# Designing a minibinder against Head Tail Connector Protein

This site on Head Tail Connector Protein posed a problem of mixed chemistry: aromatic and aliphatic side chains lay close to charged groups and a polar loop. Covering nonpolar surface shields it from water, but covering a polar group is costly unless the binder supplies a partner for it.

Target sequence: MSDVVGAVDLETAKKQLRVEYTEDDALITAYIAAATAQCEQICGREIVKRTDSNALCESVDTVPAAVKTWVLLTVTDLYEKRGASESPVATGRRFYDHLLDGYRTF

Starting minibinder, 71 residues: SKRYRRLKRLFLKLAKDPNILPLDAMRELRKNMKEPEDFLVFMEVYRENKNTPEGKRMKKIMEEADELEEQ

Backbone model:
């Protein structure tokens, strides 16, 4: 089980996805964790601090808008492809990866 | 909204240009992304048009640009 702290809260993600019901809450929460983990891989640092002294933020509330936007776009792609066995590569991924340029350690 | 209309216009301009090269299109897109919300709204416009000729063209542009950047 991933211990990643999600960079966006569930309510924000649901608003982006236009999902009003609760049946997918566990699924969307898992996608937030997966997208945040990908973001951490790209940036080379924890987004919301767990153990990394170079984490970007101490809490979800202080995650920069660019990072939240990146995570939301990735969650949207994962959610739209749910139940499909296709590749997880998001269309336009390299385009919006630029949202993270200021937050990379490398 | 003004952001939505600006970005939809940009989307259509690039998707309808038969001669634009993928890397040039992506460079133009990046120049017009002034704030993080611009990325979100542009991708929203793209997804709303996913099944139109313009959306399919934009998807191809993005995919070809990704391939070229890997080289």
């Amino acid at each position: 089980m991933s211990d990643v702290v999600g960079a966006v809260d569930l309510e924000t993600a649901k608003k982006q996805l236009r999902v009003e019901y609760t049946e997918d809450d566990a699924l969307i929460t898992a996608y937030i964790a997966a997208a945040t983990a990908q973001c951490e891989q790209i940036c080379g640092r924890e987004i919301v601090k767990r153990t990394d002294s170079n984490a970007l933020c101490e809490s979800v509330d202080t995650v920069p808008a660019a990072v939240k936007t990146w995570v939301l776009l990735t969650v949207t792609d994962l959610y739209e492809k749910r139940g499909a066995s296709e590749s997880p590569v998001a269309t336009g991924r390299r385009f919006y990866d630029h949202l993270l340029d200021g937050y990379r350690t490398f | 909204s003004k952001r939505y209309r600006r970005l939809k216009r940009l989307f259509l301009k690039l998707a309808k240009d038969p001669n634009i090269l993928p890397l040039d299109a992506m460079r133009e897109l990046r120049k017009n992304m002034k704030e993080p919300e611009d990325f979100l709204v542009f991708m929203e416009v793209y997804r709303e048009n996913k099944n139109t000729p313009e959306g399919k063209r934009m998807k191809k542009i993005m995919e070809e640009a990704d391939e070229l950047e890997e080289q």

All structures and outcomes here were computed, and none was confirmed by experiment.

In the starting design, the binder's M26, L29 and R30 in helix 2, M33 in the following loop, and F39, F42 and M43 in helix 3 surrounded target F95. Helix 3 also lay along the target helix bearing T69 and L73, while helix 4 reached target G92 and R94. Each variant was made from, and compared with, the best design so far, called the parent. All substitutions were in the binder.

## F39M

The predicted binding outcome for F39M, relative to the parent, was a wash. Methionine touched target F95, Y96 and L99 just as phenylalanine had, suggesting that a flexible nonpolar chain could stand in for the ring. The parent was kept.

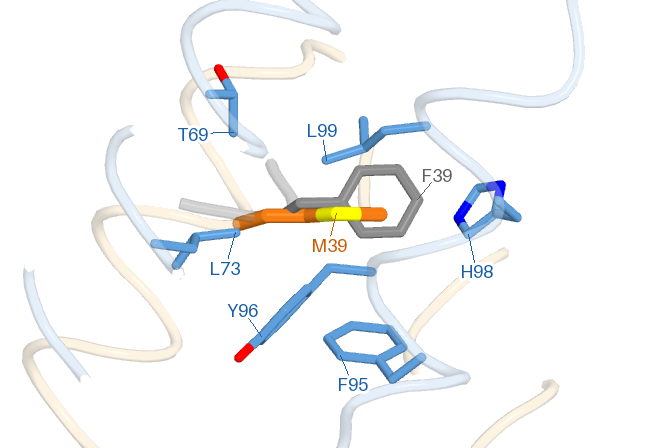
F39M near target F95, Y96 and L99, with the old side chain gray, the new one orange and target residues blue. Only one of the repeated predictions is pictured each time, with dashes for its possible hydrogen bonds; the text goes by what most predictions agree on, which may be fewer bonds.

## R30H+P36L+F39W+E70Q

With R30H+P36L+F39W+E70Q in place, predicted binding fell, and no reliable complex emerged. In the parent, binder R30 had rested on target F95 and H98, and binder E70 had formed a salt bridge with target R94. Glutamine removed that charge, while leucine and tryptophan added bulk to helix 3. Any of these could have contributed, and none was kept.

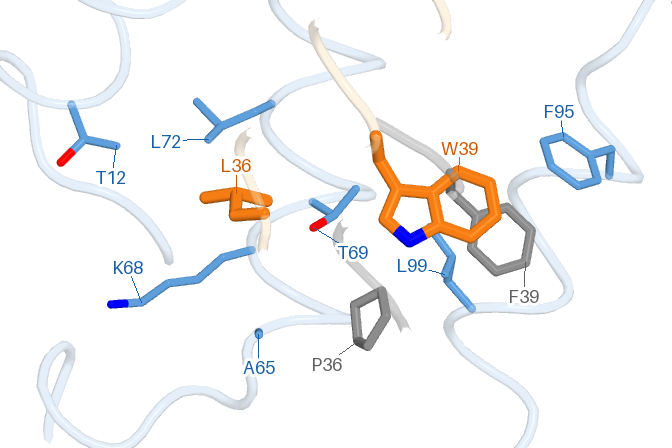
F39W and P36L near target A65, T69, F95 and L99.

## F39Y

Our model suggested that F39Y enhanced recognition of the target. Tyrosine kept the contacts with target F95, Y96 and L99. Elsewhere, binder P36 gained target L99 and binder M62 lost target G92. The added hydroxyl showed no hydrogen bond to the target, so the contacts did not clearly explain the gain. This variant became the parent.

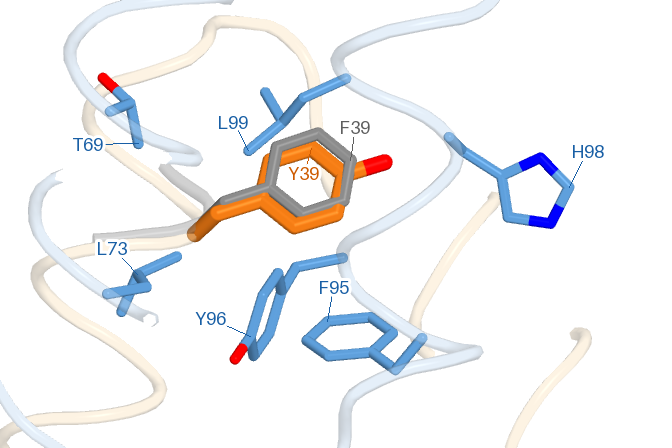
F39Y near target F95, Y96, H98 and L99.

## P36A+Y39S+M62L+E69D

For P36A+Y39S+M62L+E69D, the computed outcome was a large loss, with no dependable binding pose. Binder P36 had covered target A65, A66, T69 and L99, and shrinking both it and Y39 plausibly left nonpolar surface exposed. Binder M62 and E69, which had touched target T91 and R94, also changed, so the cause remained open. The parent stood.

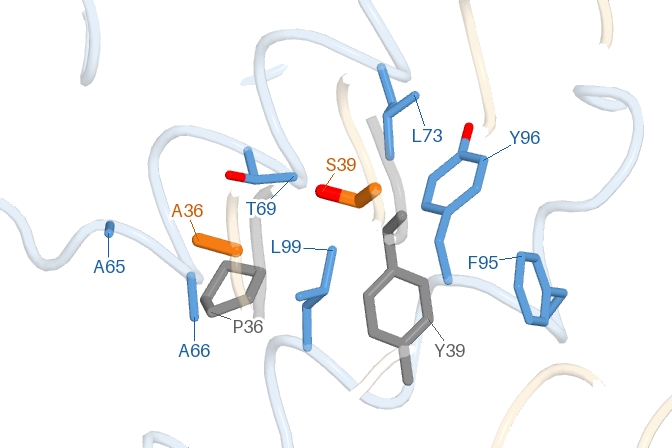
Y39S and P36A, laid onto the parent's pose, near target A65, A66, F95 and L99.

## M33I+Y39M+M43Y+E69Y

Predicted binding fell sharply with M33I+Y39M+M43Y+E69Y in place, and the variant was dropped without a trustworthy pose. Three of the replaced residues had touched target F95. Methionine at binder position 39 had been tolerated earlier, which cast more suspicion on the others, such as the rigid ring replacing binder M43 beside target L73 and F95.

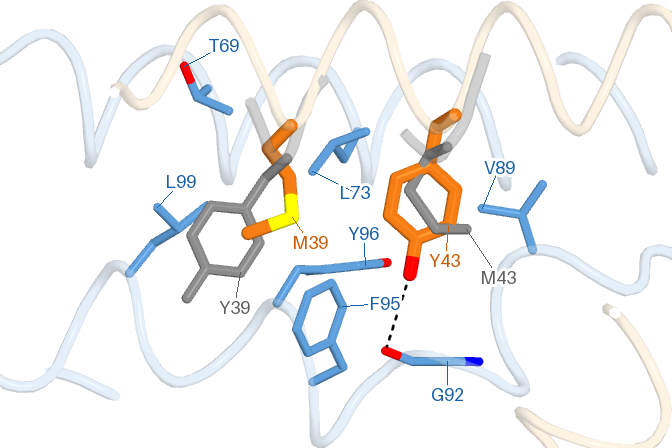
Y39M and M43Y near target L73, F95 and Y96.

## Y39F+F42M+E44R+E69S

The model suggested that Y39F+F42M+E44R+E69S greatly hindered recognition, leaving the pose uncertain. Besides undoing the tyrosine gain, it removed the binder's F42 ring from target F95 and shortened a side chain touching target R94. Binder E44 had paired with target R18, so arginine there may have turned attraction into repulsion. Nothing was carried forward.

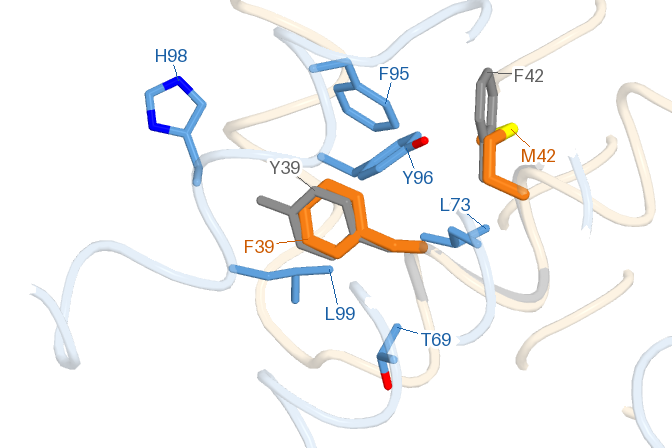
Y39F and F42M, laid onto the parent's pose, near target F95, Y96 and L99.

## L40E

Against the parent, the predicted outcome for L40E was a loss. Leucine had packed against target T69, L72 and L73, whereas glutamate reached only T69. In this parent, giving up two leucine contacts for a charge with no salt bridge was probably a poor exchange, and leucine stayed.

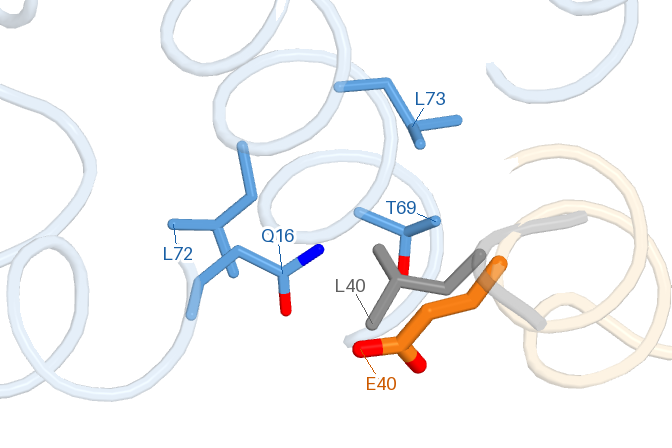
L40E near target Q16, T69, L72 and L73.

## P36L+Y39H+Y46N+D66E

With P36L+Y39H+Y46N+D66E in place, computed binding dropped steeply and no convincing pose remained. Smaller, more polar residues replaced the binder tyrosines that had touched target F95, Y96, L99 and T91. The binder's compact P36 and its D66, beside target R94, both grew longer. These effects could not be separated, and the parent was retained.

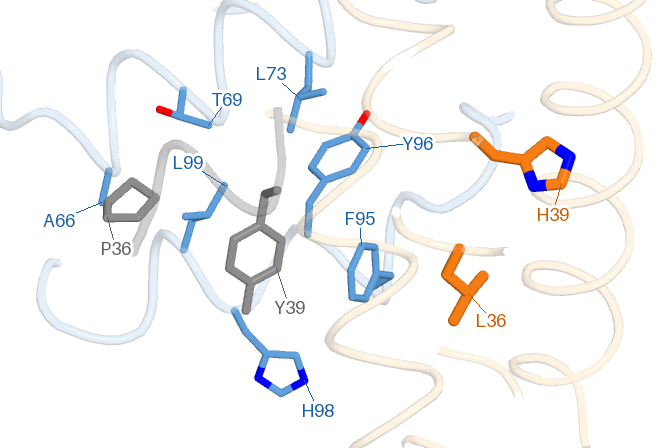
P36L and Y39H, laid onto the parent's pose, near target A66, T69, F95 and L99.

## M33R+L40N+F42Y+M43S

Our model indicated that M33R+L40N+F42Y+M43S severely weakened recognition, and it could not place the binder reliably. All four original residues had made nonpolar contacts, between them covering target L72, L73 and F95. Making them all more polar probably stripped away too much packing. The variant was discarded.

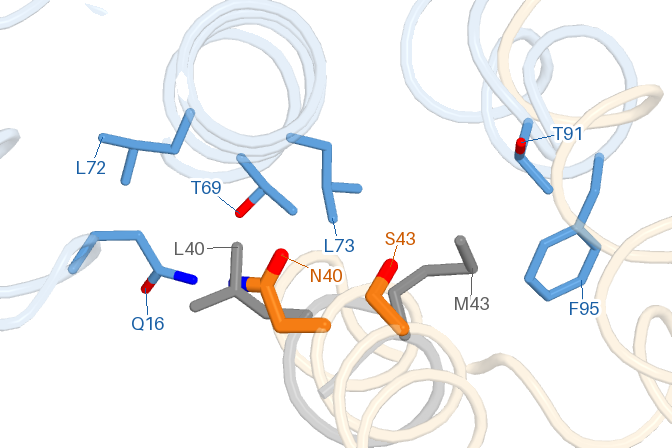
L40N and M43S, laid onto the parent's pose, near target L72, L73 and F95.

## L29F+P36L+R47K+M62F

The expected binding outcome for L29F+P36L+R47K+M62F was a heavy loss, with the pose unresolved. Larger side chains at binder positions 29, 36 and 62 may have crowded target F95, A65 and T91, respectively. Lysine kept the charge of binder R47, which had bridged to target E80, but had less reach. The parent stayed.

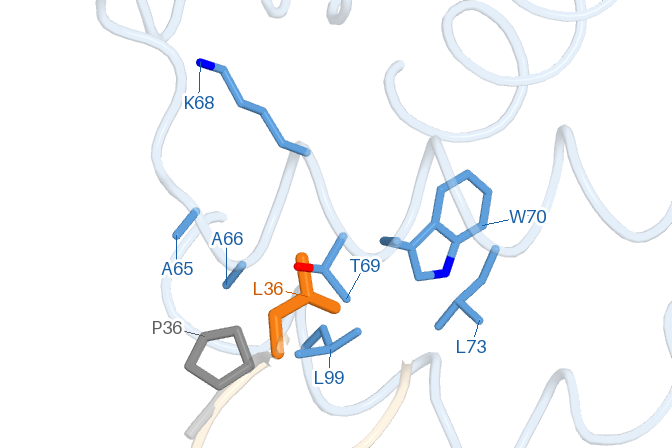
P36L, laid onto the parent's pose, near target A65, A66, T69 and L99.

## K60E

With K60E in place, predicted binding stayed level. Neither lysine nor glutamate at this helix 4 position made a lasting contact with the target, which likely explained why a full charge reversal mattered so little. It was not adopted.

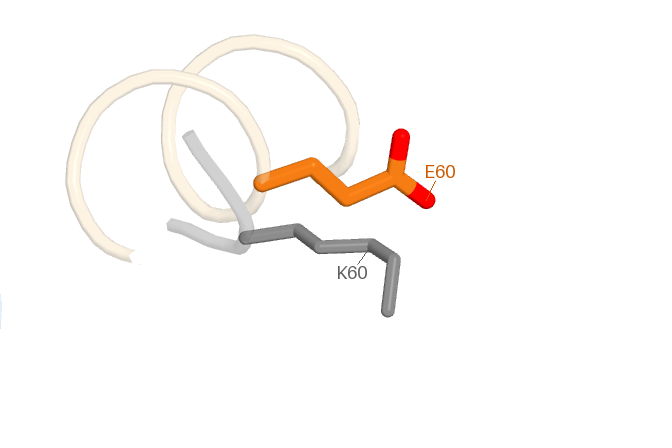
K60E, with no target residue close enough to be drawn.

## M26Q+M33F+Y39F+L68A

The model suggested that M26Q+M33F+Y39F+L68A strongly hindered recognition, and it gave no secure pose. Binder M26, M33 and Y39 had all touched target F95, so added polarity at the first and a rigid ring at the second may have spoiled that fit. Binder L68 had no persistent target contact. The parent was unchanged.

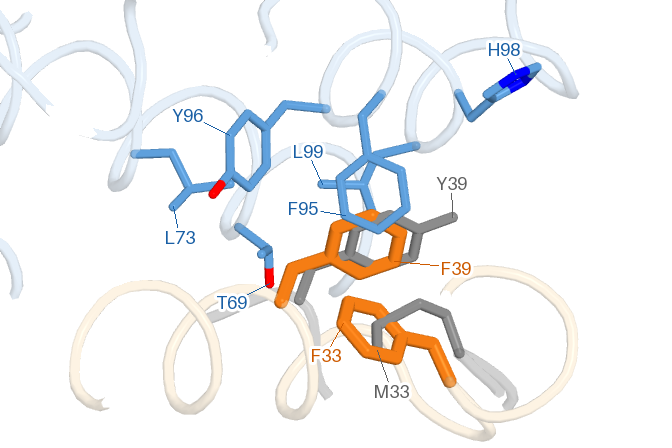
Y39F and M33F near target F95, Y96 and L99.

## L21E+L40E+M43D+Y46V

For L21E+L40E+M43D+Y46V, the predicted outcome was a large gain, and the variant became the parent. Binder M43 had packed against target L73 and F95. Aspartate kept the L73 contact, formed a salt bridge with target R93, and both touched and hydrogen-bonded to target Y96. A carboxylate can suit a partly covered site when such partners compensate for the water it loses.

Binder E40 only grazed target T69 and L73, V46 gave up the tyrosine's contact with target T91, and position 21 remained without a steady contact. Binder Y39 gained target H98, and binder F42 gained target Y96. Against this, binder E44 lost its salt bridge to target R18, and binder K59 approached the like-charged target K81.

M43D offered the most plausible explanation, but it was not tried alone. L40E, unfavorable by itself earlier, was either tolerated differently here or outweighed.

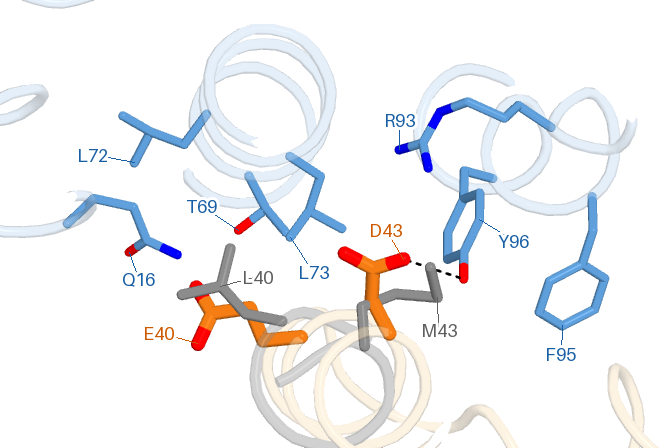
M43D and L40E near target T69, L73, R93 and Y96.

## R30K+F42Y+R47Q+E63R

With R30K+F42Y+R47Q+E63R in place, modelled binding fell markedly. Binder R30 had hydrogen-bonded to target H98 and bridged to target D101, whereas lysine merely packed against target F95 and H98. Binder Y42 lost target Y96, Q47 lost target T76 and the E80 salt bridge, and R63 lost the glutamate's hydrogen bond to target T91.

Although unchanged, binder D43 lost its bonds to target R93 and Y96 and approached the like-charged target D77. A new hydrogen bond from binder E40 to target Q16 apparently could not offset so many broken polar links. The parent was kept.

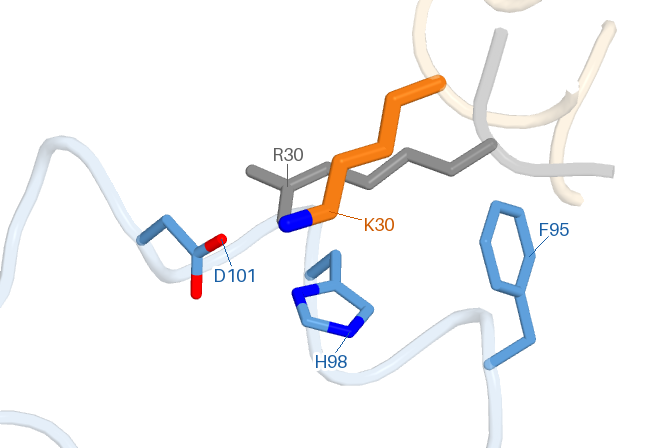
R30K near target F95, H98 and D101.

## D66I

Our model suggested that D66I greatly impaired recognition, with no credible pose remaining. In helix 4, binder D66 had hydrogen-bonded to the backbone of target G92 and R93 and packed against target G92 and R94. Isoleucine's side chain cannot make those bonds, so an anchor on the target's loop was probably lost. Aspartate stayed.

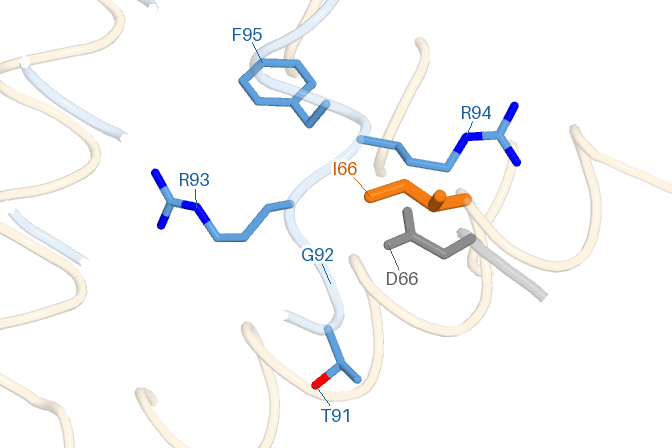
D66I, laid onto the parent's pose, near target G92, R93 and R94.

## D43L

The computed outcome for D43L was a large loss, and the complex became uncertain. Leucine resembles aspartate in shape but can neither pair with target R93 nor hydrogen-bond to target Y96. This supported a role for the carboxylate in this parent, although nonpolar methionine had served in earlier designs. Aspartate was retained.

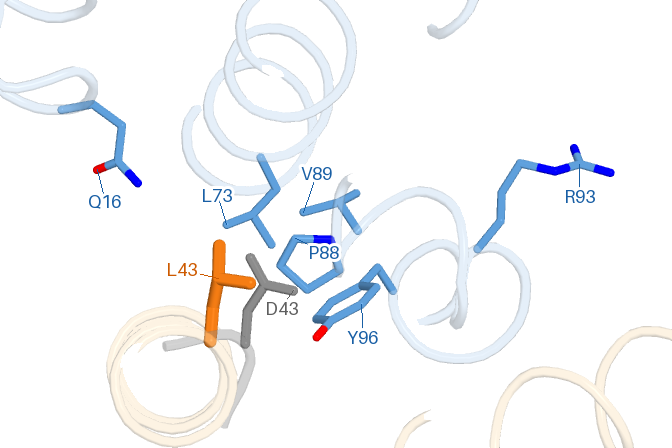
D43L near target L73, R93 and Y96.

## L29F+F42L+D43E+M62L

Once L29F+F42L+D43E+M62L was in place, predicted binding dropped far below the parent's, without a reliable pose. Glutamate kept the charge of binder D43 but may have been too long for the same bonds. The other three substitutions reshaped residues touching target F95, two of which also touched Y96, so altered packing was equally plausible. None was kept.

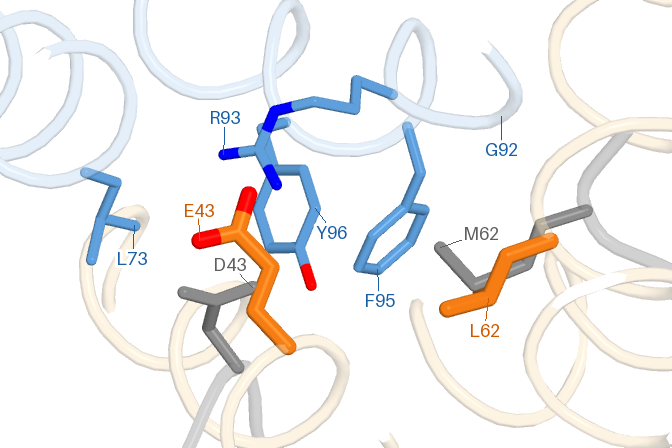
D43E and M62L, laid onto the parent's pose, near target G92, R93, F95 and Y96.

## Y39I

The model indicated that Y39I badly hindered recognition, and no well-defined pose survived. Tyrosine had spanned target F95, Y96, H98 and L99. Since methionine had matched phenylalanine in the starting design, isoleucine's short, branched shape was a likelier cause than the missing ring alone. The parent stood.

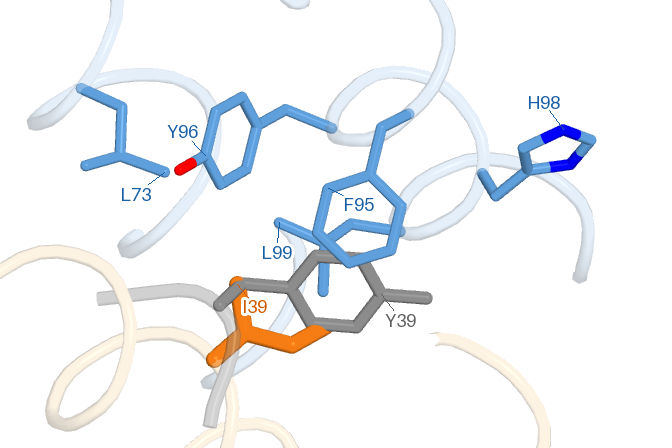
Y39I near target F95, Y96, H98 and L99.

## The final design

The best design carried L21E+F39Y+L40E+M43D+Y46V. Its interface was modelled with confidence, and it was predicted to bind far better than the starting design.

Final sequence: SKRYRRLKRLFLKLAKDPNIEPLDAMRELRKNMKEPEDYEVFDEVVRENKNTPEGKRMKKIMEEADELEEQ

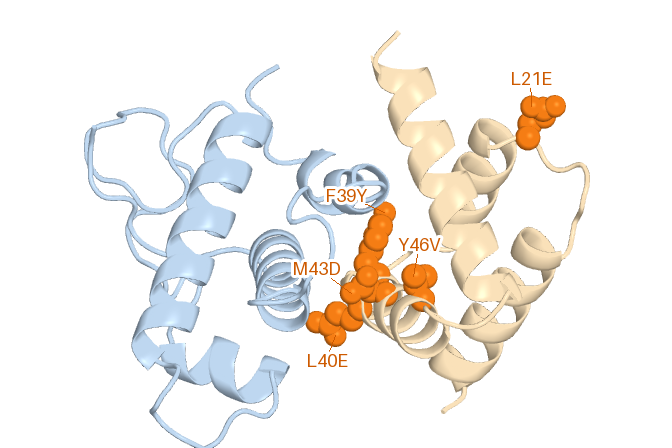
The final complex, with the target pale blue, the binder pale orange and side chains that differ from the start as orange spheres.

## What this target wants from a binder

The predictions favored a nonpolar enclosure around target F95, built from binder M26, L29, M33, Y39, F42 and M62, with compact P36 against target A65, A66 and T69. Position 39 did best with tyrosine. Phenylalanine and methionine were workable in the starting design, whereas isoleucine was strongly disfavored in the final one.

Around this core, the predictions favored matched polar partners. Single substitutions gave the clearest support to two binder aspartates: D43, facing target R93 and Y96, and D66, facing the backbone of target G92 and R93. Binder R30 with target H98 and D101, R47 with target E80, E63 with target T91, and E69 with target R94 added further links, though these positions were only changed in groups.

The changes to avoid, according to the predictions, were nonpolar replacements for those two aspartates, trading packing for a charge with no compensating gain, and most wholesale reshaping of the residues around target F95.